Scientist: The target is the NIF system FeS cluster assembly NifU C-terminal domain-containing protein from unclassified Porphyromonas.

Target sequence: MNALSFNTENVSEVLSKRVRPLLLQHGGDLELVEVKGKLIRVRFLGSCSSCPSLNDTMERVVQSIVREAFGDDTLQVALRQGVSEDLLQQAKAILRQRKLQP

Starting binder: SIEALSPEMQDLFEEFLDVIEKDGLDDAIKFLKRKFGGDEKRTRMTSQMFMAVLNEIREMMKRNNN

Predicted starting complex, target first:
């Protein structure tokens, strides 16, 4: 393959160099979950986790980017929503307060 | 809301959150599926309920930070 070799390390690099900067400009981020065969699972850490149309758009963009980088149009990206660190910690704090109350 | 969760569901929610923190949301959903013996419908319903609770908390955070 004259493009990048397809492996987890190169997928992570493509995501970091080509996708992550676009998301950071809009208050989002991403995290590589796994590479399994031709499937690339990515977690979107967006500021609006309930925006389905944005999620579909980003899935298509990320898929196009990785297909171009590896020269393989059979690659598929599954983009899933994530939970921001602030929200996660607040939810845990609230839940623990409630469990300690009779 | 969190008040709507039974004590068992609150415990499960805390485990769900811990898995999110450690491994991410997708792995937390897989955790629910294992917990429910592979029951896809129960997993989807519970994860949707937990995500709705998270969204409610996010809205509360916006008001408290103002």
């Amino acid at each position: 393959m004259n493009a990048l070799s397809f492996n987890t390390e190169n997928v992570s690099e493509v995501l970091s160099k080509r996708v992550r900067p676009l998301l950071l400009q809009h208050g989002g981020d991403l995290e590589l979950v796994e590479v399994k065969g031709k499937l690339i699972r990515v977690r979107f850490l967006g500021s609006c986790s309930s925006c389905p149309s944005l999620n579909d758009t980003m899935e298509r963009v990320v898929q196009s980017i990785v297909r171009e980088a590896f020269g393989d149009d059979t690659l598929q990206v599954a983009l899933r929503q994530g939970v921001s660190e602030d929200l996660l910690q607040q939810a845990k704090a609230i839940l623990r307060q409630r469990k300690l109350q009779p | 809301s969190i008040e709507a969760l039974s004590p068992e569901m609150q415990d499960l929610f805390e485990e769900f959150l811990d898995v999110i923190e450690k491994d991410g949301l997708d792995d937390a959903i897989k955790f629910l599926k294992r917990k429910f013996g592979g029951d896809e419908k129960r997993t989807r319903m519970t994860s949707q309920m937990f995500m709705a609770v998270l969204n409610e908390i996010r809205e509360m955070m916006k008001r408290n930070n103002n």

Colleague: All structures and binding changes here are computed predictions, with no measurement to confirm them.

Scientist: The first design has the binder mutations F13M and N55I. F13 rests against the target's L95, while N55 has no steady partner. What happens to binding?

Colleague: It probably improves, so this becomes the parent sequence, the one we build on and compare against. M13 still meets L95, and I55 now lies against the target's L45, G46 and S47. That added nonpolar contact may help, though this design cannot separate the mutations.

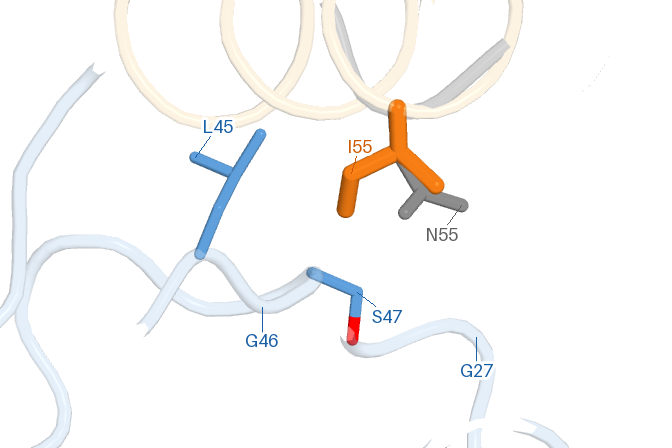
N55I near the target's L45, G46 and S47, with the old binder overlaid on the new pose, the old side chain gray, the new one orange and target residues blue. The close-ups each come from a single predicted structure, whose polar contacts are dashed; some don't hold up in repeat predictions, and the text doesn't count them.

Scientist: Binder D18 forms a salt bridge with the target's K92. Would D18N be a step backward?

Colleague: No, a predicted step forward, and it joins the parent sequence. N18 hydrogen-bonds to K92 instead. A neutral partner seems sufficient, but the contacts don't explain why it does better.

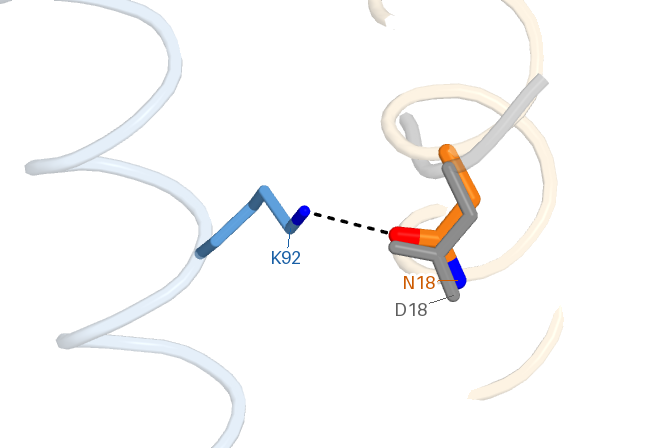
D18N beside the target's K92.

Scientist: In this parent, I55 sits against the target's L45 and G46. Does I55Q bring stronger binding?

Colleague: No, predicted binding weakens, so I55 stays. Glutamine only grazes the target's G27, D29 and L45. A polar amide is probably a poorer cover for this patch than isoleucine.

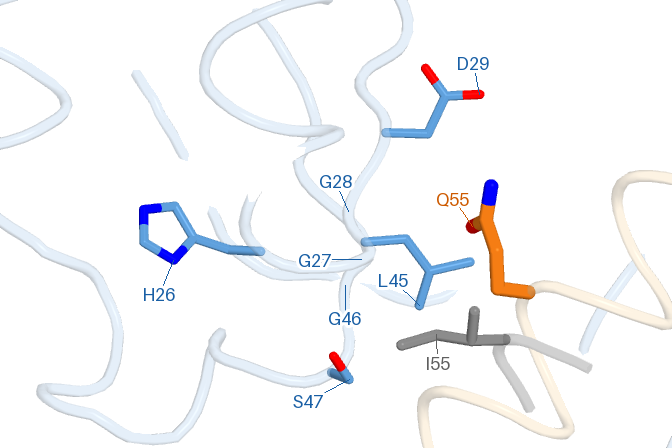
I55Q with the target's G27, D29, L45 and G46.

Scientist: Q10, in the binder's first helix, touches the target's L95. What does Q10V do?

Colleague: Binding probably deteriorates, and we keep Q10. Valine touches the target's L95, R98 and K99, while some contacts of the binder's third helix disappear. The local contacts don't explain the decline.

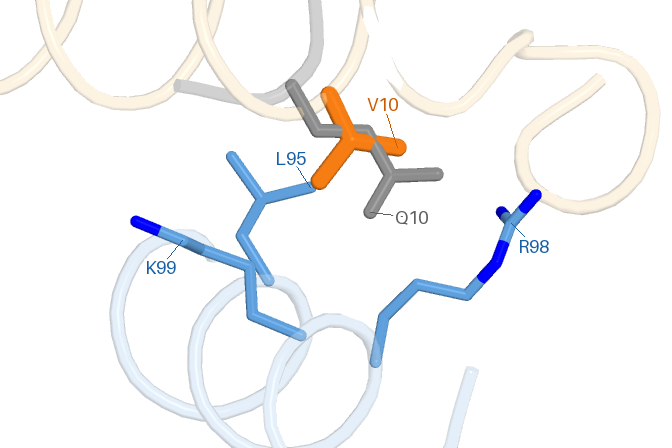
Q10V with the target's L95, R98 and K99.

Scientist: Next come I2F, I57K, E59K and K62Q. I2 touches the target's I94 and L95, and I57 its L87, Q90, A91 and I94. E59 and K62 hydrogen-bond to the target's G28 backbone, with K62 near its R20. Is this a setback?

Colleague: Yes, modelled binding worsens, and the parent stands. F2 adds contact with the target's A91, and Q62 hydrogen-bonds to its D29. K57 hydrogen-bonds to Q90 but loses A91, and K59 has no steady partner. Placing a charge among nonpolar residues at 57 may cost something, but no mutation is isolated.

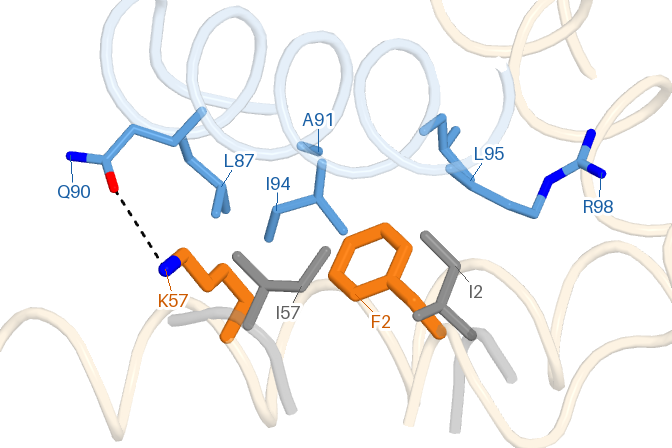
I57K and I2F with the target's L87, Q90, A91, I94 and L95.

Scientist: What about I55Q with R58K? I55 covers the target's L45 and G46, while R58 touches its L87 and forms salt bridges with D29 and D86. Is binding stronger?

Colleague: No, it is predicted to be much weaker, so neither is kept. Q55 merely brushes the target's S47, and K58 retains L87 but loses the salt bridges. The drop exceeds that for I55Q alone, suggesting that lysine adds a cost in this setting.

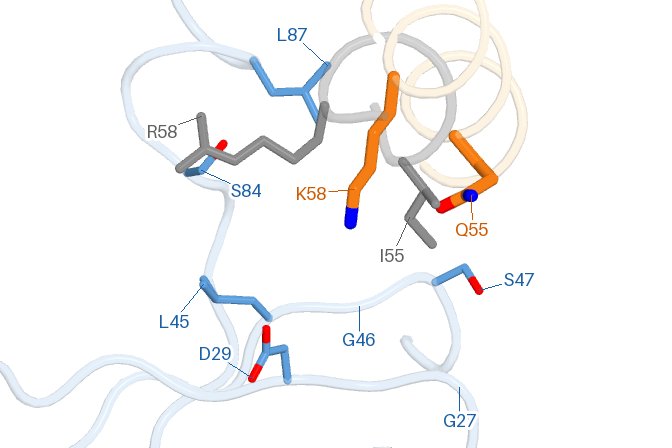
R58K and I55Q with the target's D29, L45, G46, S47 and L87.

Scientist: Q10S and I55V shorten the side chains that meet the target's L95 and its L45 and G46, respectively. How does binding respond?

Colleague: It probably declines, and the parent is unchanged. S10 only skims the target's L95 and R98, and V55 touches S47 in place of L45 and G46. Either shorter side chain could be falling short of a useful surface.

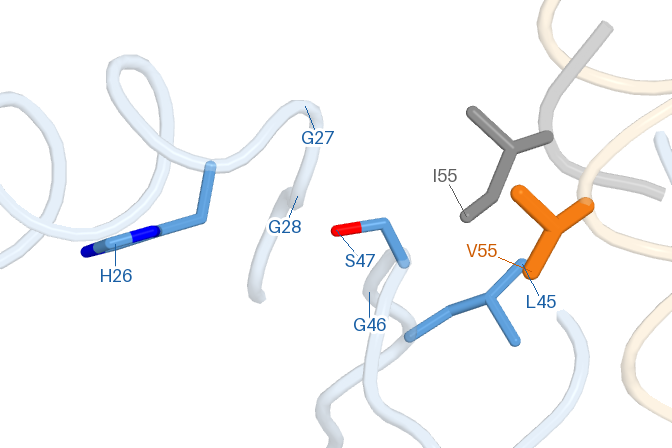
I55V with the target's L45, G46 and S47.

Scientist: E21 touches the target's L88, hydrogen-bonds to Q89 and pairs with K92, though it lies near the like-charged E85. M61 meets the target's D86, L87 and Q90. Would E21V with M61Y lose ground?

Colleague: Yes, the prediction is worse, so both are dropped. V21 keeps only L88, and Y61 only Q90. Lost polar bonds at 21 or a poorer fit of the ring at 61 could be responsible.

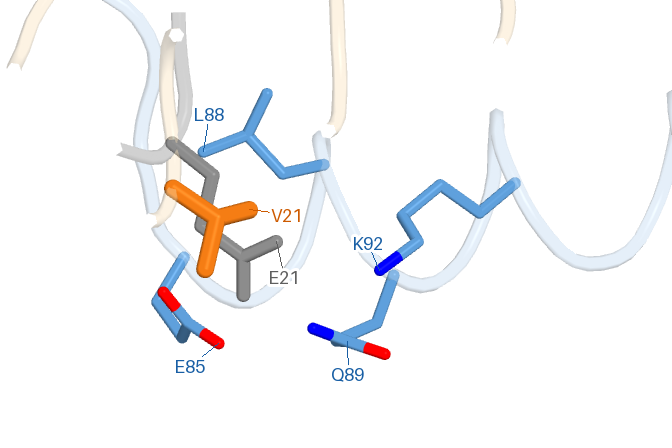
E21V with the target's E85, L88, Q89 and K92.

Scientist: N18 hydrogen-bonds to the target's K92. Does N18W strengthen binding?

Colleague: No, computed binding weakens, and N18 remains. Tryptophan finds no steady contact. Its bulk apparently offers nothing to replace the bond from a small polar side chain.

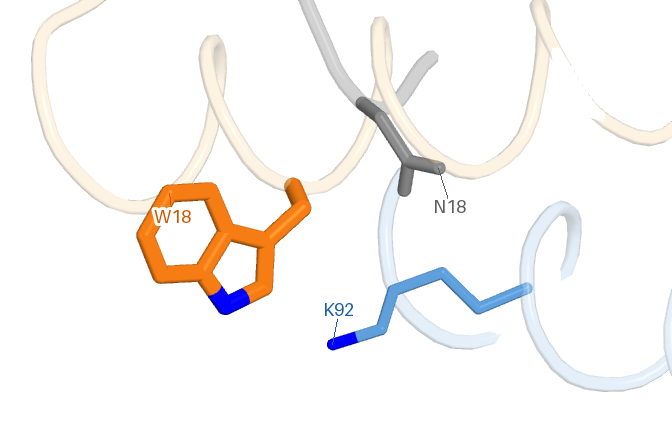
N18W beside the target's K92.

Scientist: M13 rests on the target's L95. What happens if M13F restores the original residue?

Colleague: Binding probably stays level, and the parent keeps M13. Phenylalanine meets L95 too, so either seems adequate. This points to N55I as the likely source of the first design's gain.

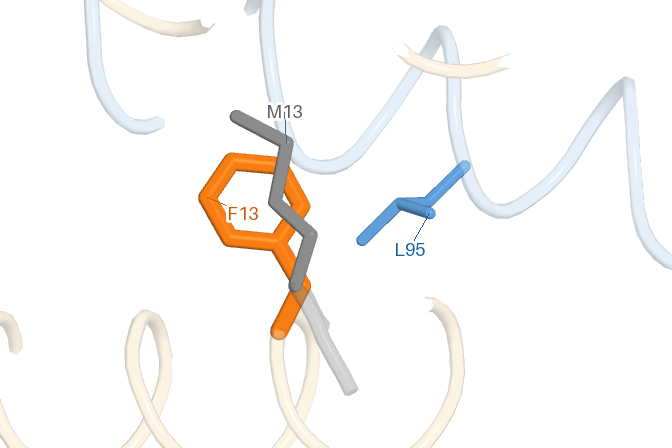
M13F beside the target's L95.

Scientist: L17 nestles against the target's L88, A91 and K92, and E21 bonds with its Q89 and K92. Would L17E with E21Q be a step backward?

Colleague: Yes, a large one in the prediction, so the parent stands. The binder can no longer be placed reliably, leaving no new contacts to read. Burying a carboxylate at 17 is plausibly costly, though E21Q also removes a charge that pairs with K92.

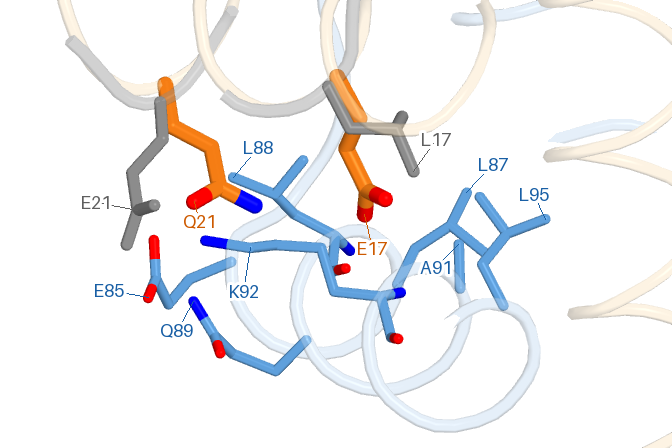
E21Q and L17E overlaid on the parent's pose, with the target's L88, Q89, A91 and K92.

Scientist: Now I20Y and R58N. I20 contacts the target's V83 and L88, and R58 its D29, D86 and L87. Does the pair bind more strongly?

Colleague: No, binding is expected to weaken, and neither is adopted. Y20 touches the target's G82 and hydrogen-bonds to its V83 backbone, but leaves L88. N58 keeps only L87. The new bond may not repay the lost leucine contact and salt bridges.

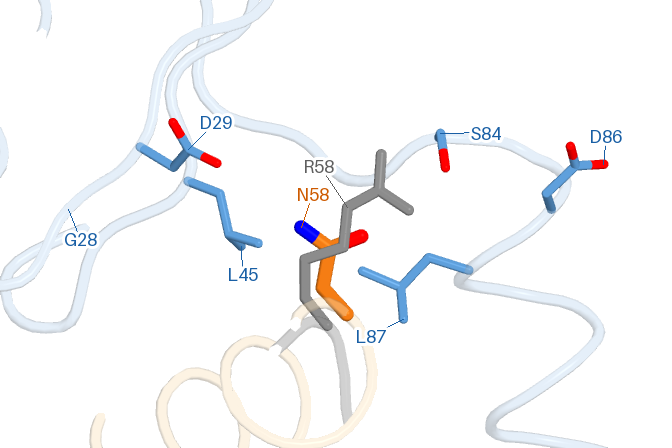
R58N with the target's D29, D86 and L87.

Scientist: M13 touches the target's L95, and M60 just grazes its Q90 and I94. What comes of M13L with M60R?

Colleague: Binding probably deteriorates, so both methionines stay. L13 still meets L95, and R60 brushes I94. Farther off, binder R58 loses the target's D29, but the local contacts give no clear explanation.

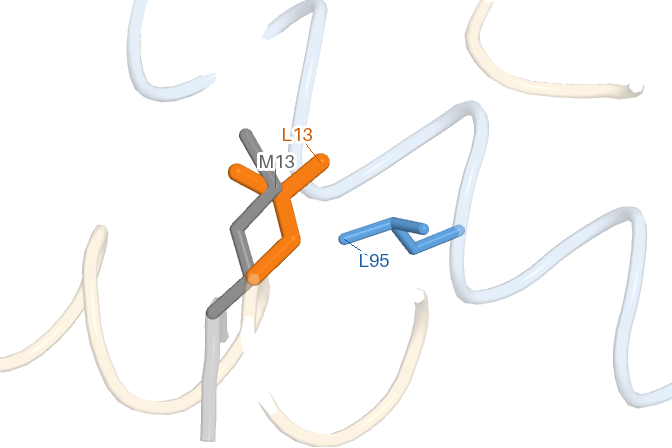
M13L beside the target's L95.

Scientist: Q10 lies against the target's L95, and E14 forms a salt bridge with its K99. Would Q10W with E14K set the binder back?

Colleague: Yes, predicted binding worsens, and the parent holds. W10 touches the target's L95 and R98 and hydrogen-bonds to the L95 backbone. However, K14 puts a positive charge beside K99, and binder D11 also loses its bridge to that lysine. Repulsion may outweigh whatever the ring adds.

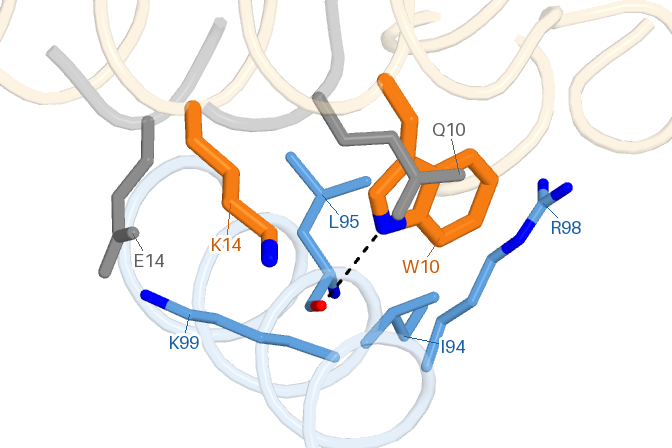
Q10W and E14K with the target's L95, R98 and K99.

Scientist: Consider L25R, R58F, E59D and M61Q. On the target, L25 touches Q81, R58 pairs with D29 and D86, E59 meets G27 and G28, and M61 covers D86, L87 and Q90. Is binding stronger?

Colleague: No, it is computed to be far weaker, and all are discarded. No trustworthy binding arrangement emerges. Removing the charge at 58 while making 61 polar could undermine the region around L87, but the cause can't be assigned.

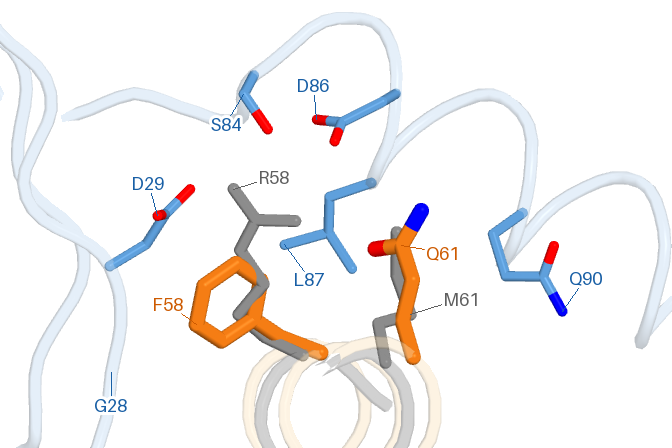
R58F and M61Q overlaid on the parent's pose, with the target's D29, D86, L87 and Q90.

Scientist: The next design has D11E, E56D, R58K and K62E. D11 pairs with the target's K99, and E56 has no steady partner. R58 bridges to the target's D29 and D86, while K62 bonds to its G28 backbone near R20. What happens to binding?

Colleague: It probably improves, and all four enter the parent sequence. E62 forms a salt bridge with the target's R20, despite lying near D29. K58 keeps D29 and L87 and touches E31, but loses D86 and approaches R20. E11 and D56 have no steady contacts here. Turning repulsion at 62 into attraction is a plausible reason, though it isn't isolated. Lysine at 58 is evidently tolerable in this setting, where it retains the D29 bridge.

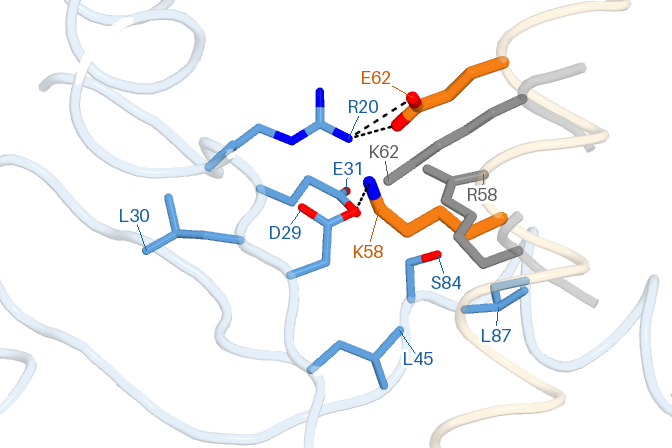
R58K and K62E with the target's R20, D29, E31 and L87.

Scientist: In the new parent, M51 touches the target's G46. Would M51I be a step backward?

Colleague: No, it is a modelled step forward and is carried into the parent sequence. I51 contacts the target's L45 as well as G46. The branched side chain likely fits more snugly against the patch that binder I55 also covers.

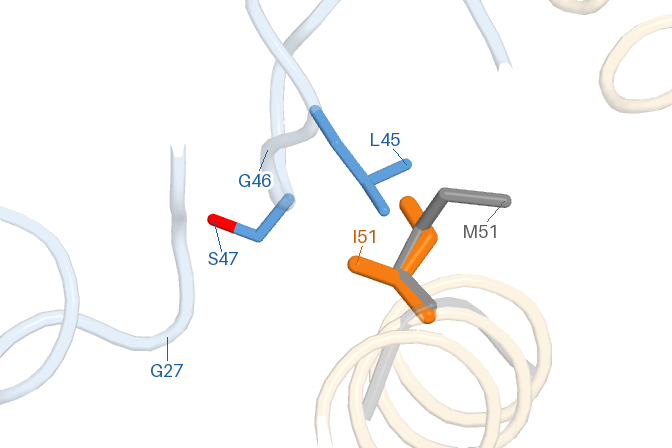
M51I with the target's L45 and G46.

Scientist: Take K41R, I51M, I55D and K58R. K41 has no steady contact. On the target, I51 meets L45 and G46, I55 meets G28, D29 and L45, and K58 touches L87 and pairs with D29. Do these tighten binding?

Colleague: No, predicted binding falls sharply, and the parent is retained. The binder shifts, with M51 against the target's R43 and V83 and D55 bridging to its R43 and R80. R58 keeps L87 but nears R80, R41 remains unengaged, and E62 loses the target's R20. Giving up the nonpolar cover on L45 may drive the shift, and the new salt bridges don't appear to compensate.

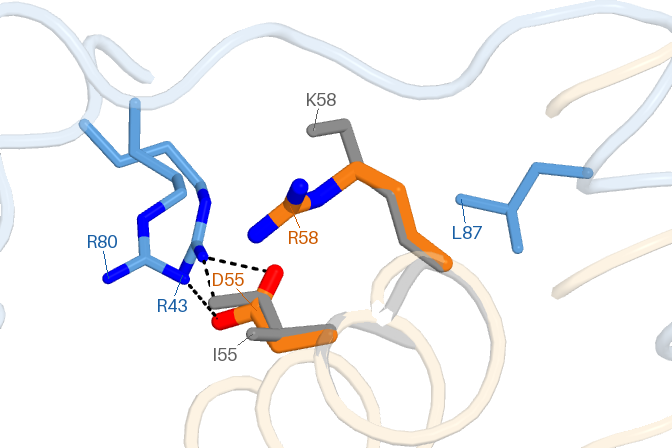
K58R and I55D with the target's R43, R80 and L87, the old binder overlaid on the new pose.

Scientist: And I20V, D26N, L54A and M61L? I20 touches the target's V83 and L88, and D26 grazes its S49, S50 and Q81. L54 and M61 both contact its L87, with M61 also reaching D86 and Q90. How does binding fare?

Colleague: It probably deteriorates greatly, so none is kept. The binder's position becomes too uncertain to describe contacts. Shrinking residues 20 and 54 may leave gaps beside the target's L88 and L87, although the other mutations could contribute.

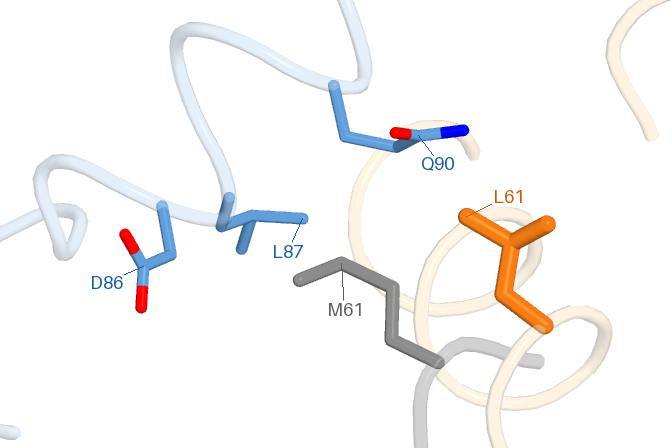
M61L overlaid on the parent's pose, with the target's D86, L87 and Q90.

Scientist: Which design is best overall?

Colleague: The parent sequence after M51I, which is predicted to bind far better than the start. It carries D11E, F13M, D18N, M51I, N55I, E56D, R58K and K62E.

Final binder: SIEALSPEMQELMEEFLNVIEKDGLDDAIKFLKRKFGGDEKRTRMTSQMFIAVLIDIKEMMERNNN

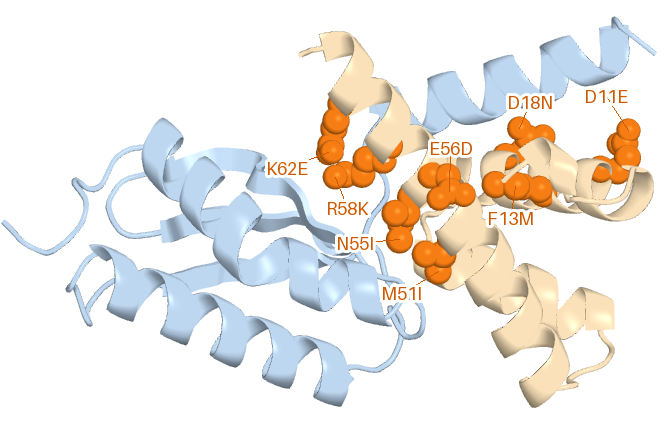
The whole final complex, with the target pale blue, the binder pale orange and side chains that differ from the start as orange spheres.

Scientist: So what does this target want from a binder?

Colleague: The predictions favor nonpolar cover on two surfaces. Binder I2, M13 or F13, L17, I20, L54, I57 and M61 line the target's stretch from V83 to L95, though most were changed only in combination. Isoleucines at binder positions 51 and 55 cover the patch around the target's L45, with firmer evidence from single mutations.

Around these surfaces, the favored design places acidic residues at 11 and 14 by the target's K99, asparagine at 18 and glutamate at 21 by its K92, a positive residue at 58 by its D29, and glutamate at 62 by its R20. Glutamine at 10 fares better than valine.

The predictions argue against a polar residue at 55 and tryptophan at 18. Less certainly, they discourage charges at 17 or 57, lysine at 14, an uncharged residue at 58, and shrinking the nonpolar side chains that face the target's L45, L87 and L88.